# A nanobody against a mycothiol-dependent maleylpyruvate isomerase domain

The target is a mycothiol-dependent maleylpyruvate isomerase metal-binding domain-containing protein from Actinomycetota.

Target sequence: MKPADHIAALRRDTARIANAVQHRLDRAVPSCPGWQVADLVWHVSIVHMFWRMVASNAIAGPDTWSEPHRRHGDDLVPWFCEGAELTATVLESLAPNATAWTWGRRNTVDFIQRRVAQETAVHCWDALNAMGCNEPVEQALAVDGVDEFLDEVLPGLCQDLGGLVQTICLRANDSGDNWTIRVEDGSSHLTRACVRADATVTATASDLLLLLWGRCSPDQVQVDGDLAALQRFLTRANF

Starting nanobody, numbered sequentially along the chain: QVQLQESGGGLVQAGGSLRLSCAASGNIHSIFETGWYRQAPGKEREFVAAITIYGYRFYADSVKGRFTISRDNAKNTVYLQMNSLKPEDTAVYYCASSFGSYWGQGTQVTVSS

Structure prediction before any mutation:
């Protein structure tokens, strides 16, 4: 996906969250245990604010961040919508290759554009799921999200000692995309193909994305091979 | 509503080591990062180290190469391994999460010459 596609997805999913959560702020979010919808909307608002400030160089990173005063009740959704549009406008105005602090291996604005769109998409799914709407994440965005997780997120998760040696294949049966990830010695190696693996997971791109983010369990997808290897891998990925 | 509990502080000779622990409980799904801050008597609280939920690590220049932050996801616990301790490292060490939204009570580290 291109940077413009990420910004379009951010605006779309922000609007979907806002429409879904109106007058339902006290409802539980099953995919985020212990959260009400107000907590979800607040969290996404804070994520949007943090990244627009980092991308615009208003702050250098998390050590100079100060959390704003939490909004409640009738103030929350309007504040979320205003902040989300400001974030989209700021990110859209910046060159994708411009330097910006990130927590990842790439310190560029396009990392942030992608990360914000992807986090908003998963939390959009959380909000809709809380309303009884089990809509999949849009296929192209889900494929990009699986790719982002394996390429940008997983390498950080593998830095801790004691990681297992695992090879996992993910097969998106709706898009035809395949990933094989090898975790070894605190590192990961990604191949964008289906190769020999300890376990192979077959599902839609949306379900693969949700699996990686802990929103669904291995019991809900087709698993061939060593289920225990997959479960150990997911424990590392999901927190 | 996240609770953070520090442990592992104490008295140590210069050049020694300590490992601090920060156990998280409550609504831990809201945690984006966990970090360590310290406050010496008469000084402002300063950043020491942080680890994101994705495992990326950040350190203050004064502790780089001596301190290592790590995480055990199974225990919801973040560690600060402090090596080559100096008297200047003497402080109350605080664990904090979610961009400073949650703070622990602090644990005293004292480094004697």
């Amino acid at each position: 996906m291109k940077p413009a596609d990420h910004i379009a997805a951010l605006r779309r999913d922000t609007a979907r969250i806002a429409n879904a959560v109106q007058h339902r702020l006290d409802r539980a979010v099953p995919s985020c245990p212990g959260w009400q919808v107000a907590d979800l909307v607040w969290h996404v608002s804070i994520v949007h604010m943090f990244w627009r400030m980092v991308a615009s160089n208003a702050i250098a990173g998390p050590d100079t961040w100060s959390e704003p005063h939490r909004r409640h009740g009738d103030d929350l959704v309007p504040w979320f919508c205003e902040g989300a549009e400001l974030t989209a406008t700021v990110l859209e105005s910046l060159a994708p290759n411009a330097t910006a602090w990130t927590w990842g291996r790439r310190n560029t604005v396009d990392f942030i554009q992608r990360r914000v769109a992807q986090e908003t998409a998963v939390h959009c799914w959380d909000a809709l799921n809380a309303m009884g709407c089990n809509e999949p994440v849009e296929q192209a965005l889900a494929v990009d999200g699986v790719d982002e997780f394996l390429d940008e997120v997983l390498p950080g998760l593998c830095q801790d000692l004691g990681g297992l040696v695992q090879t996992i294949c993910l097969r998106a049966n709706d898009s035809g995309d395949n990933w094989t990830i090898r975790v070894e010695d605190g590192s990961s190696h990604l191949t964008r193909a289906c190769v020999r693996a300890d376990a192979t997971v077959t599902a839609t791109a949306s379900d693969l994305l949700l699996l990686l983010w802990g929103r669904c369990s291995p019991d809900q997808v087709q698993v061939d091979g060593d289920l225990a290897a997959l479960q150990r891998f997911l424990t590392r990925a999901n927190f | 509503q996240v609770q953070l509990q520090e442990s592992g502080g104490g008295l140590v000779q210069a050049g020694g080591s300590l490992r601090l622990s920060c156990a998280a409980s409550g609504n831990i799904h809201s945690i984006f990062e966990t970090g360590w801050y310290r406050q010496a008597p008469g000084k402002e609280r300063e950043f020491v180290a942080a680890i994101t939920i994705y495992g990326y690590r950040f350190y203050a220049d004064s502790v780089k190469g001596r301190f290592t932050i790590s995480r055990d996801n199974a225990k919801n616990t973040v560690y600060l391994q402090m090596n080559s301790l100096k008297p200047e490292d003497t402080a109350v060490y605080y664990c904090a999460s979610s961009f400073g939204s949650y703070w622990g009570q602090g644990t005293q580290v004292t480094v004697s010459s």

All structures and effects on binding described here are computed predictions, not measurements.

## The CDR3 loop

Q: The starting nanobody has no reliable pose, so its CDR3 residues Gly100 and Ser101 have no known contacts. Is there any predicted binding penalty from G100S/S101N?

A: None; the prediction improves, and this variant becomes the working design. Both new residues graze Glu67 in a target loop. Such light contacts explain little, and neither substitution can take the credit alone.

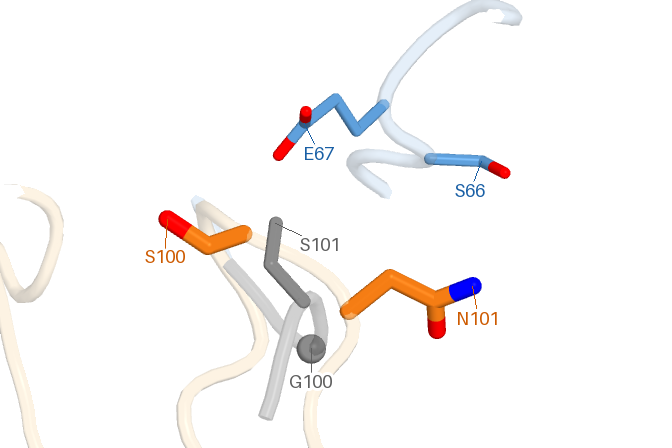
G100S/S101N near target Ser66 and Glu67, with old side chains in gray, new ones in orange and target residues in blue. Dashes in these pictures mark polar contacts in a single prediction; the discussion ignores those that don't recur across predictions.

## CDR2 and the target's Trp103 loop

Q: Binder Thr52 only brushes target Trp103. Is T52I likely to hurt the interaction?

A: No, it is predicted to help greatly, and it is carried forward. Ile52 packs against Trp103. Isoleucine keeps threonine's branched shape but replaces the hydroxyl with more hydrocarbon, which probably suits the broad indole ring.

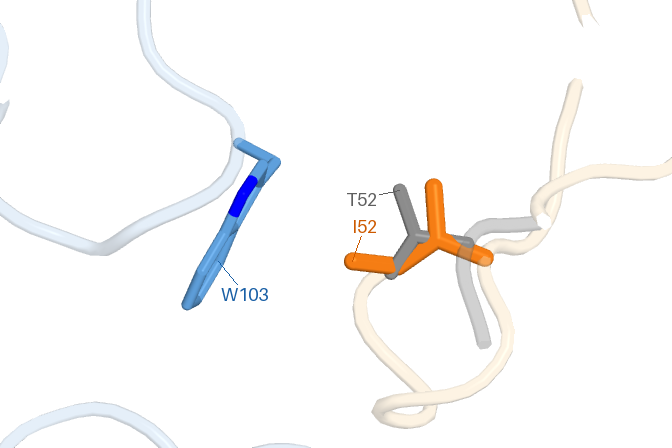
T52I beside target Trp103.

Q: Binder Phe58 also rests on Trp103. Should we prioritize F58L?

A: No; predicted binding falls sharply, so Phe58 stays. Leu58 lies against target Pro62 and Trp101 instead. Binder residues 52, 53 and 54 pick up Trp101, Trp103 and Leu157, respectively, while binder Phe32 loses Trp103, Ile53 loses Phe239 and Tyr56 loses Arg105. So much rearrangement suggests that the phenyl ring helps seat the whole loop.

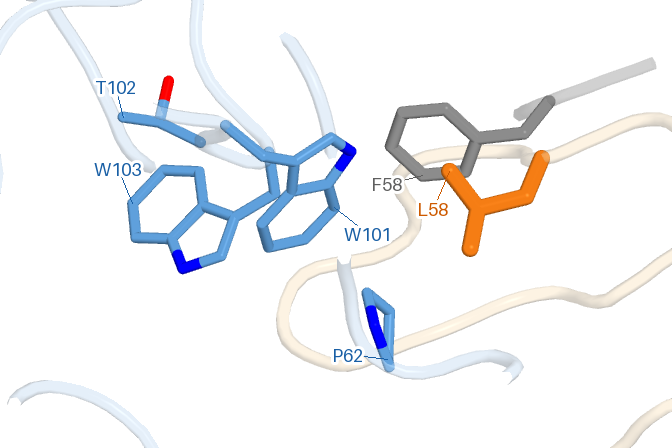
F58L with target Pro62, Trp101 and Trp103.

Q: Binder Ile52 packs against Trp103. Should I52L be considered a gain-of-binding variant?

A: No, it loses binding in the model, and Ile52 remains. Leu52 touches both target Trp101 and Trp103, so the contacts alone do not explain the loss. Since isoleucine outperforms both threonine and leucine, the position may want hydrophobic bulk together with branching close to the backbone.

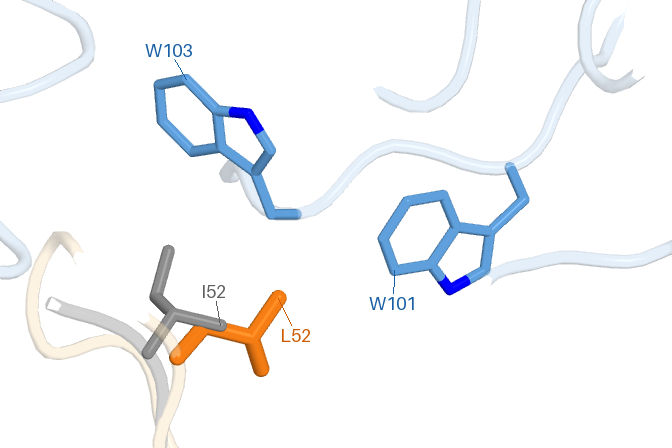
I52L with target Trp101 and Trp103.

## Polar and aromatic contacts across the CDRs

Q: Ser98, in CDR3, has no lasting contact with the target. With S98N, would you expect a stronger or weaker binder?

A: Stronger, by prediction, and the working design adopts it. Asn98 hydrogen-bonds to target Glu67, and binder Asn101 gains a bond to that residue's backbone, although binder Tyr56 stops packing on Glu152. The longer amide probably reaches an acidic partner that serine cannot.

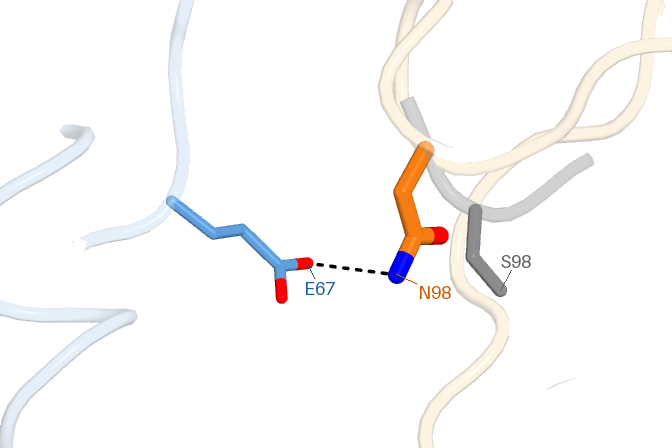
S98N beside target Glu67.

Q: In CDR2, Tyr56 packs on target Trp103, Gly104, Arg105, Pro155 and Gly156 and hydrogen-bonds to the Glu152 backbone. Binder Asn101 lies against target Ser66 and Glu67 and bonds to the backbones of Trp65 and Glu67. Does Y56F/N101Q leave predicted binding intact?

A: No, it impairs it, and the pair is dropped. Phe56, lacking the hydroxyl, loses the Glu152 bond along with Gly104 and Arg105, though it picks up Val153. Gln101 packs on and bonds to Glu67 alone. Either change could be responsible.

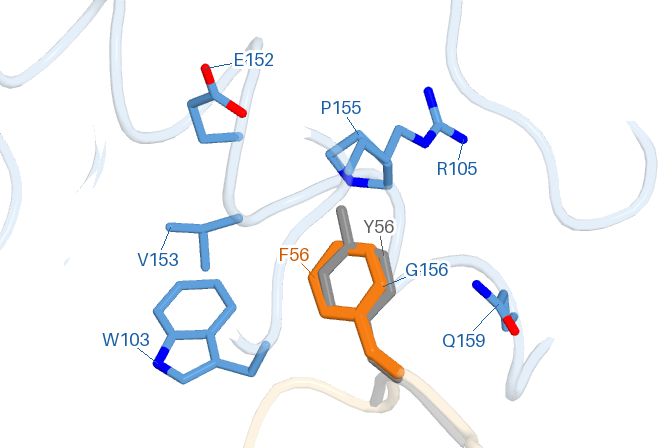
Y56F among target Trp103, Arg105, Glu152, Val153, Pro155 and Gly156.

Q: In CDR1, His29 skims Pro33 and Trp35 in a target loop. Does H29F carry a predicted penalty?

A: None, and no bonus either, so His29 stays. Phe29 packs against both residues, as a more hydrophobic ring might. Closer contact here apparently adds little.

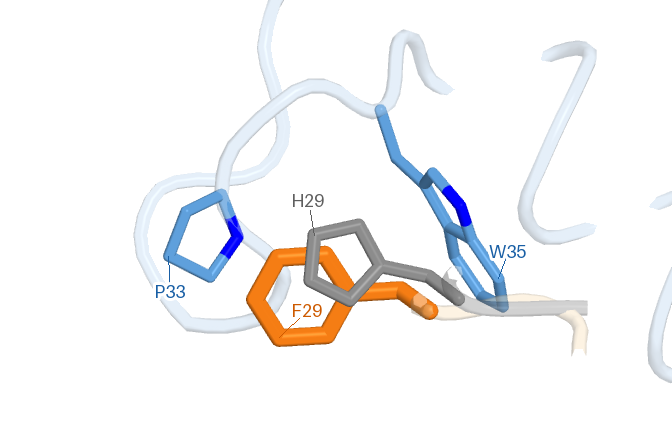
H29F beside target Pro33 and Trp35.

Q: Phe99, in CDR3, nestles among target Phe50, Pro62, Trp65 and Trp101. Is F99L likely to hurt the interaction?

A: Yes, it is predicted to hurt, and Phe99 is retained. Leu99 keeps the first three contacts but loses Trp101. This largely aromatic site seems to need the reach and flat face of a ring.

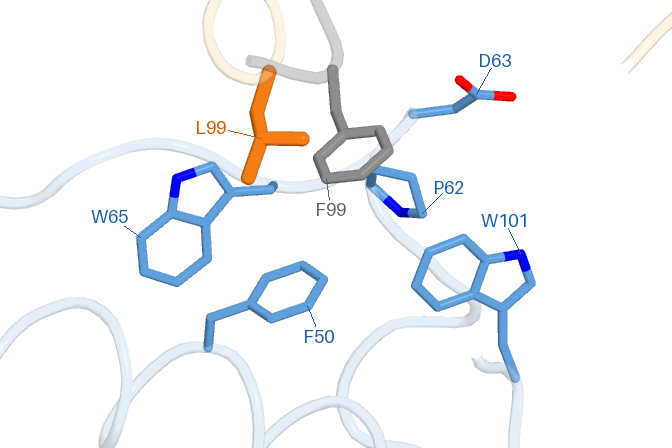
F99L among target Phe50, Pro62, Trp65 and Trp101.

## CDR2 at the target's 152–160 stretch, and CDR3 at its 62–67 stretch

Q: Binder Tyr54 packs on target Trp103, Val153, Trp213 and Phe239 and makes a backbone-to-backbone hydrogen bond with Leu157. Binder Arg57 forms a salt bridge with Asp160. Should Y54S/R57P be a priority?

A: No; predicted binding drops steeply, and the working design stands. The model no longer settles on a pose. Serine removes a large ring from a hydrophobic site, while proline removes the charge and constrains the backbone. Their effects cannot be separated here.

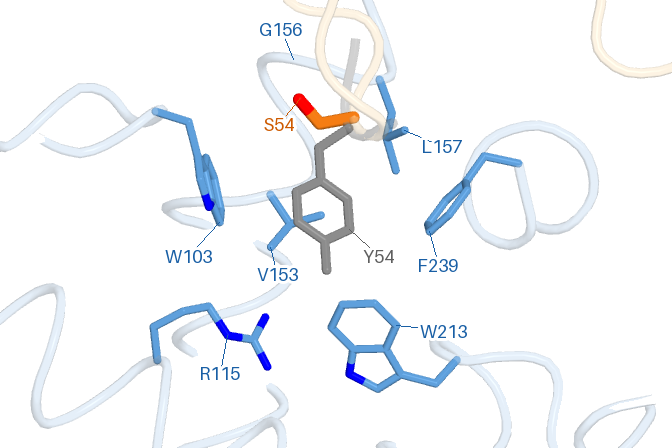
Y54S, with the variant laid onto the earlier design's pose, near target Trp103, Val153, Leu157, Trp213 and Phe239.

Q: Binder Tyr56 bridges the target's Trp103 loop and the helix bearing Glu152, while binder Asn98 bonds to Glu67. Does Y56H/N98R count as a gain-of-binding variant?

A: No, it loses computed binding and is set aside. His56 keeps the Glu152 bond and packs on Trp103, Val153 and Gly156, but loses Gly104, Arg105 and Pro155. Arg98 turns to target Asp63, packing on it and bonding to its backbone.

Binder Tyr37, Arg57 and Phe99 gain contacts with Asp63, Gln159 and Trp65, respectively, but Phe99 loses Pro62 and binder Asn101 lets go of Glu67. The smaller ring, the lost hold on Glu67, or both may explain the decline.

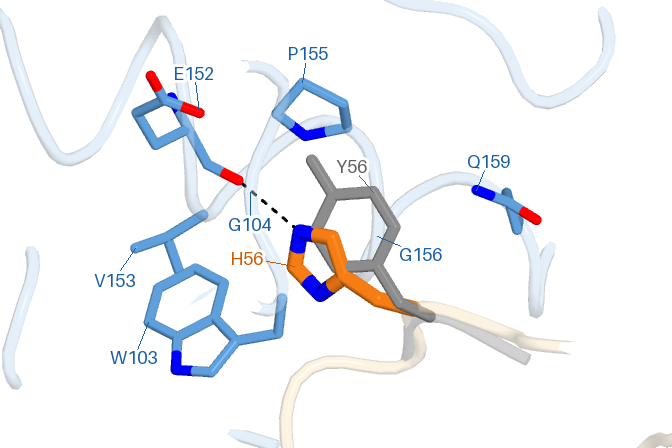
Y56H among target Trp103, Gly104, Glu152, Val153, Pro155 and Gly156.

Q: Binder Asn101 lies along target Trp65, Ser66 and Glu67, making two hydrogen bonds to their backbone. Would N101G give a stronger or weaker binder?

A: Weaker, the model predicts, so it is not kept. Gly101 makes no stable contact. Binder Asn98 and Phe99 find new backbone bonds with target Pro62 and Trp65, but Phe99 stops packing on Pro62. Removing the polar side chain probably loosens this part of CDR3.

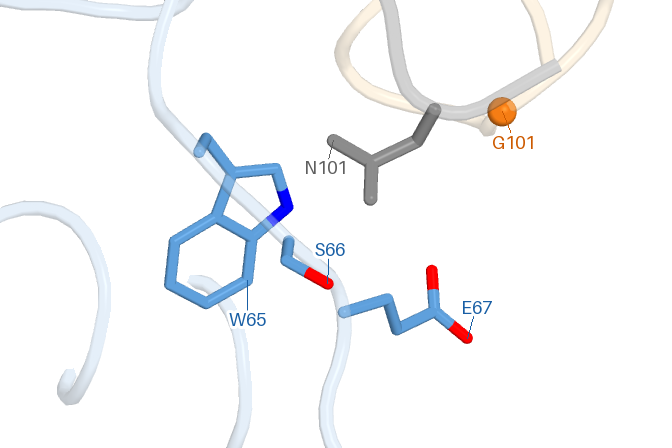
N101G beside target Trp65, Ser66 and Glu67.

Q: Binder Tyr56 has its broad contact around Trp103 and Glu152, whereas binder Ser100 just grazes target Asp63. Is predicted binding preserved with Y56K/S100N?

A: No, it is severely impaired, and both are discarded. Lys56 only brushes Trp103 and Gly104, and binder Phe58 loses Trp103 too. Asn100 grazes Asp63 as serine does. The contacts point toward lysine, a flexible, charged substitute for a ring, but this variant does not isolate it.

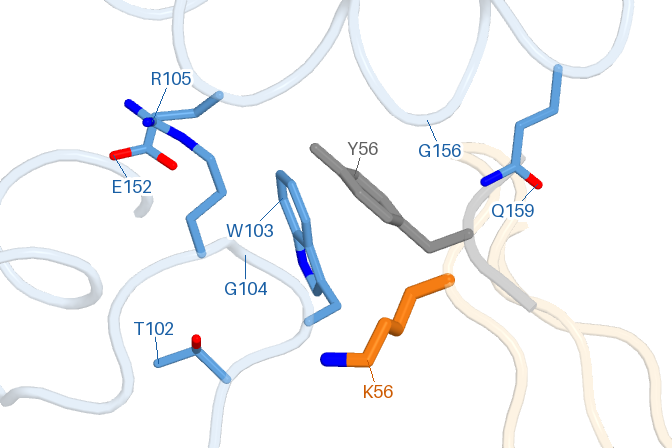
Y56K near target Trp103, Gly104, Arg105, Glu152 and Gly156.

Q: Binder Arg57 pairs with target Asp160, and binder Phe58 leans on Trp103. Any predicted penalty from R57E/F58P?

A: Yes, a large one, and the working design is unchanged. No dependable pose emerges. Glutamate would put a negative charge beside Asp160, and proline removes a ring whose replacement by leucine is already costly. Either could upset the fit.

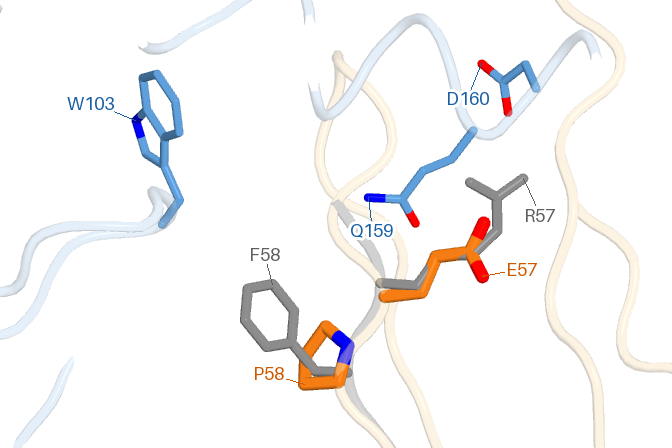
R57E/F58P, with the variant laid onto the earlier design's pose, near target Trp103, Gln159 and Asp160.

Q: Binder Tyr54 touches target Trp103, Val153, Trp213 and Phe239, and its backbone bonds to Leu157. Is Y54P likely to harm the interaction?

A: Yes, the predicted harm is large, so Tyr54 stays. Pro54 retains only Trp103 and Val153, and binder Phe32 loses Trp103. Like serine, proline is probably too small to fill this site, and its constrained backbone may account for the missing Leu157 bond.

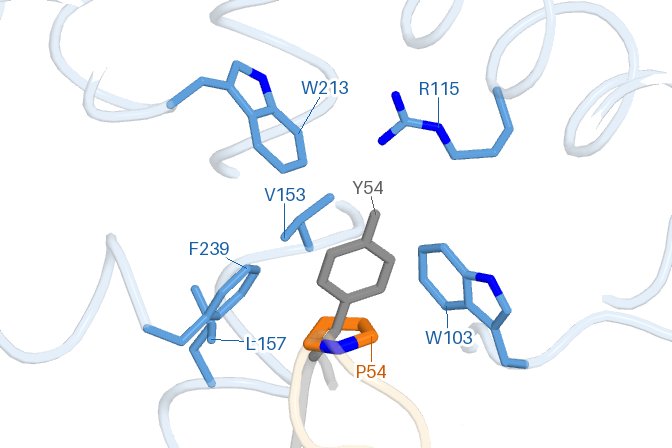
Y54P among target Trp103, Val153, Leu157, Trp213 and Phe239.

Q: Binder Ile53 packs on target Phe239, and binder Asn101 holds the Trp65–Glu67 segment. Should we prioritize I53R/N101S?

A: Yes; predicted binding rises, and this becomes the working design. Arg53 still packs on Phe239, where its long chain and flat, charged tip could suit the ring. Ser101 keeps both the packing on Glu67 and the bond to its backbone. Binder Tyr37 gains a hydrogen bond to target Asp63, Ser100 bonds to Asp63's backbone, and Phe99 packs against it. That added grip may explain the gain, though neither substitution is tested alone.

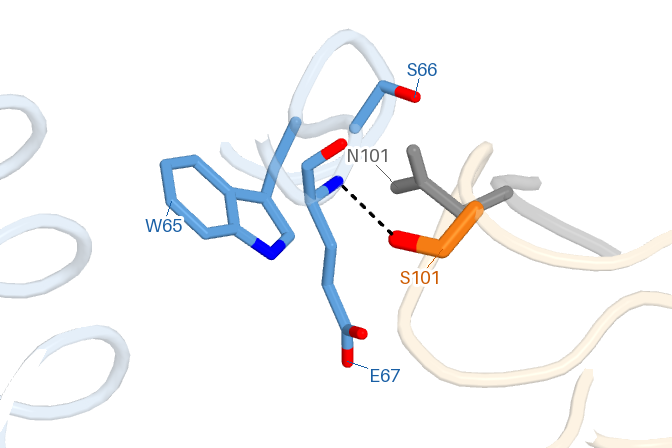
N101S beside target Trp65, Ser66 and Glu67.

## The whole interface

The best design overall carries T52I/I53R/S98N/G100S, with position 101 back at its original serine. It has a confidently modelled interface and is predicted to bind far better than the start.

Final sequence: QVQLQESGGGLVQAGGSLRLSCAASGNIHSIFETGWYRQAPGKEREFVAAIIRYGYRFYADSVKGRFTISRDNAKNTVYLQMNSLKPEDTAVYYCASNFSSYWGQGTQVTVSS

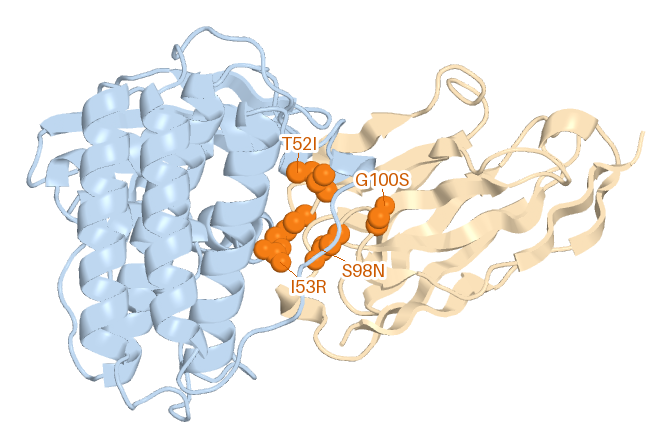
The final complex, with the target in pale blue, the binder in pale orange and side chains that differ from the start as orange spheres.

The predictions favor surrounding target Trp103 with hydrophobic and aromatic side chains: binder Phe32, Ile52, Tyr54, Tyr56 and Phe58. Tyr54 also reaches target Val153 and Trp213, while Tyr56 bonds to the Glu152 backbone. Binder Phe99 fills a second aromatic site, formed by target Phe50, Trp65 and Trp101.

Around these sites, the predictions favor polar partners for the target's acids. Binder Asn98, Ser101 and Tyr102 meet Glu67, framework Tyr37 and CDR3 Ser100 meet Asp63, and Arg57 and framework Arg71 pair with Asp160. Arginine at binder position 53 sits acceptably on Phe239, and position 29 accepts either histidine or phenylalanine.

They disfavor leucine at binder positions 52, 58 and 99, proline at 54 and glycine at 101. Every variant replacing Tyr56 or Arg57 also fares worse, though always alongside another substitution, so keeping both is the cautious choice.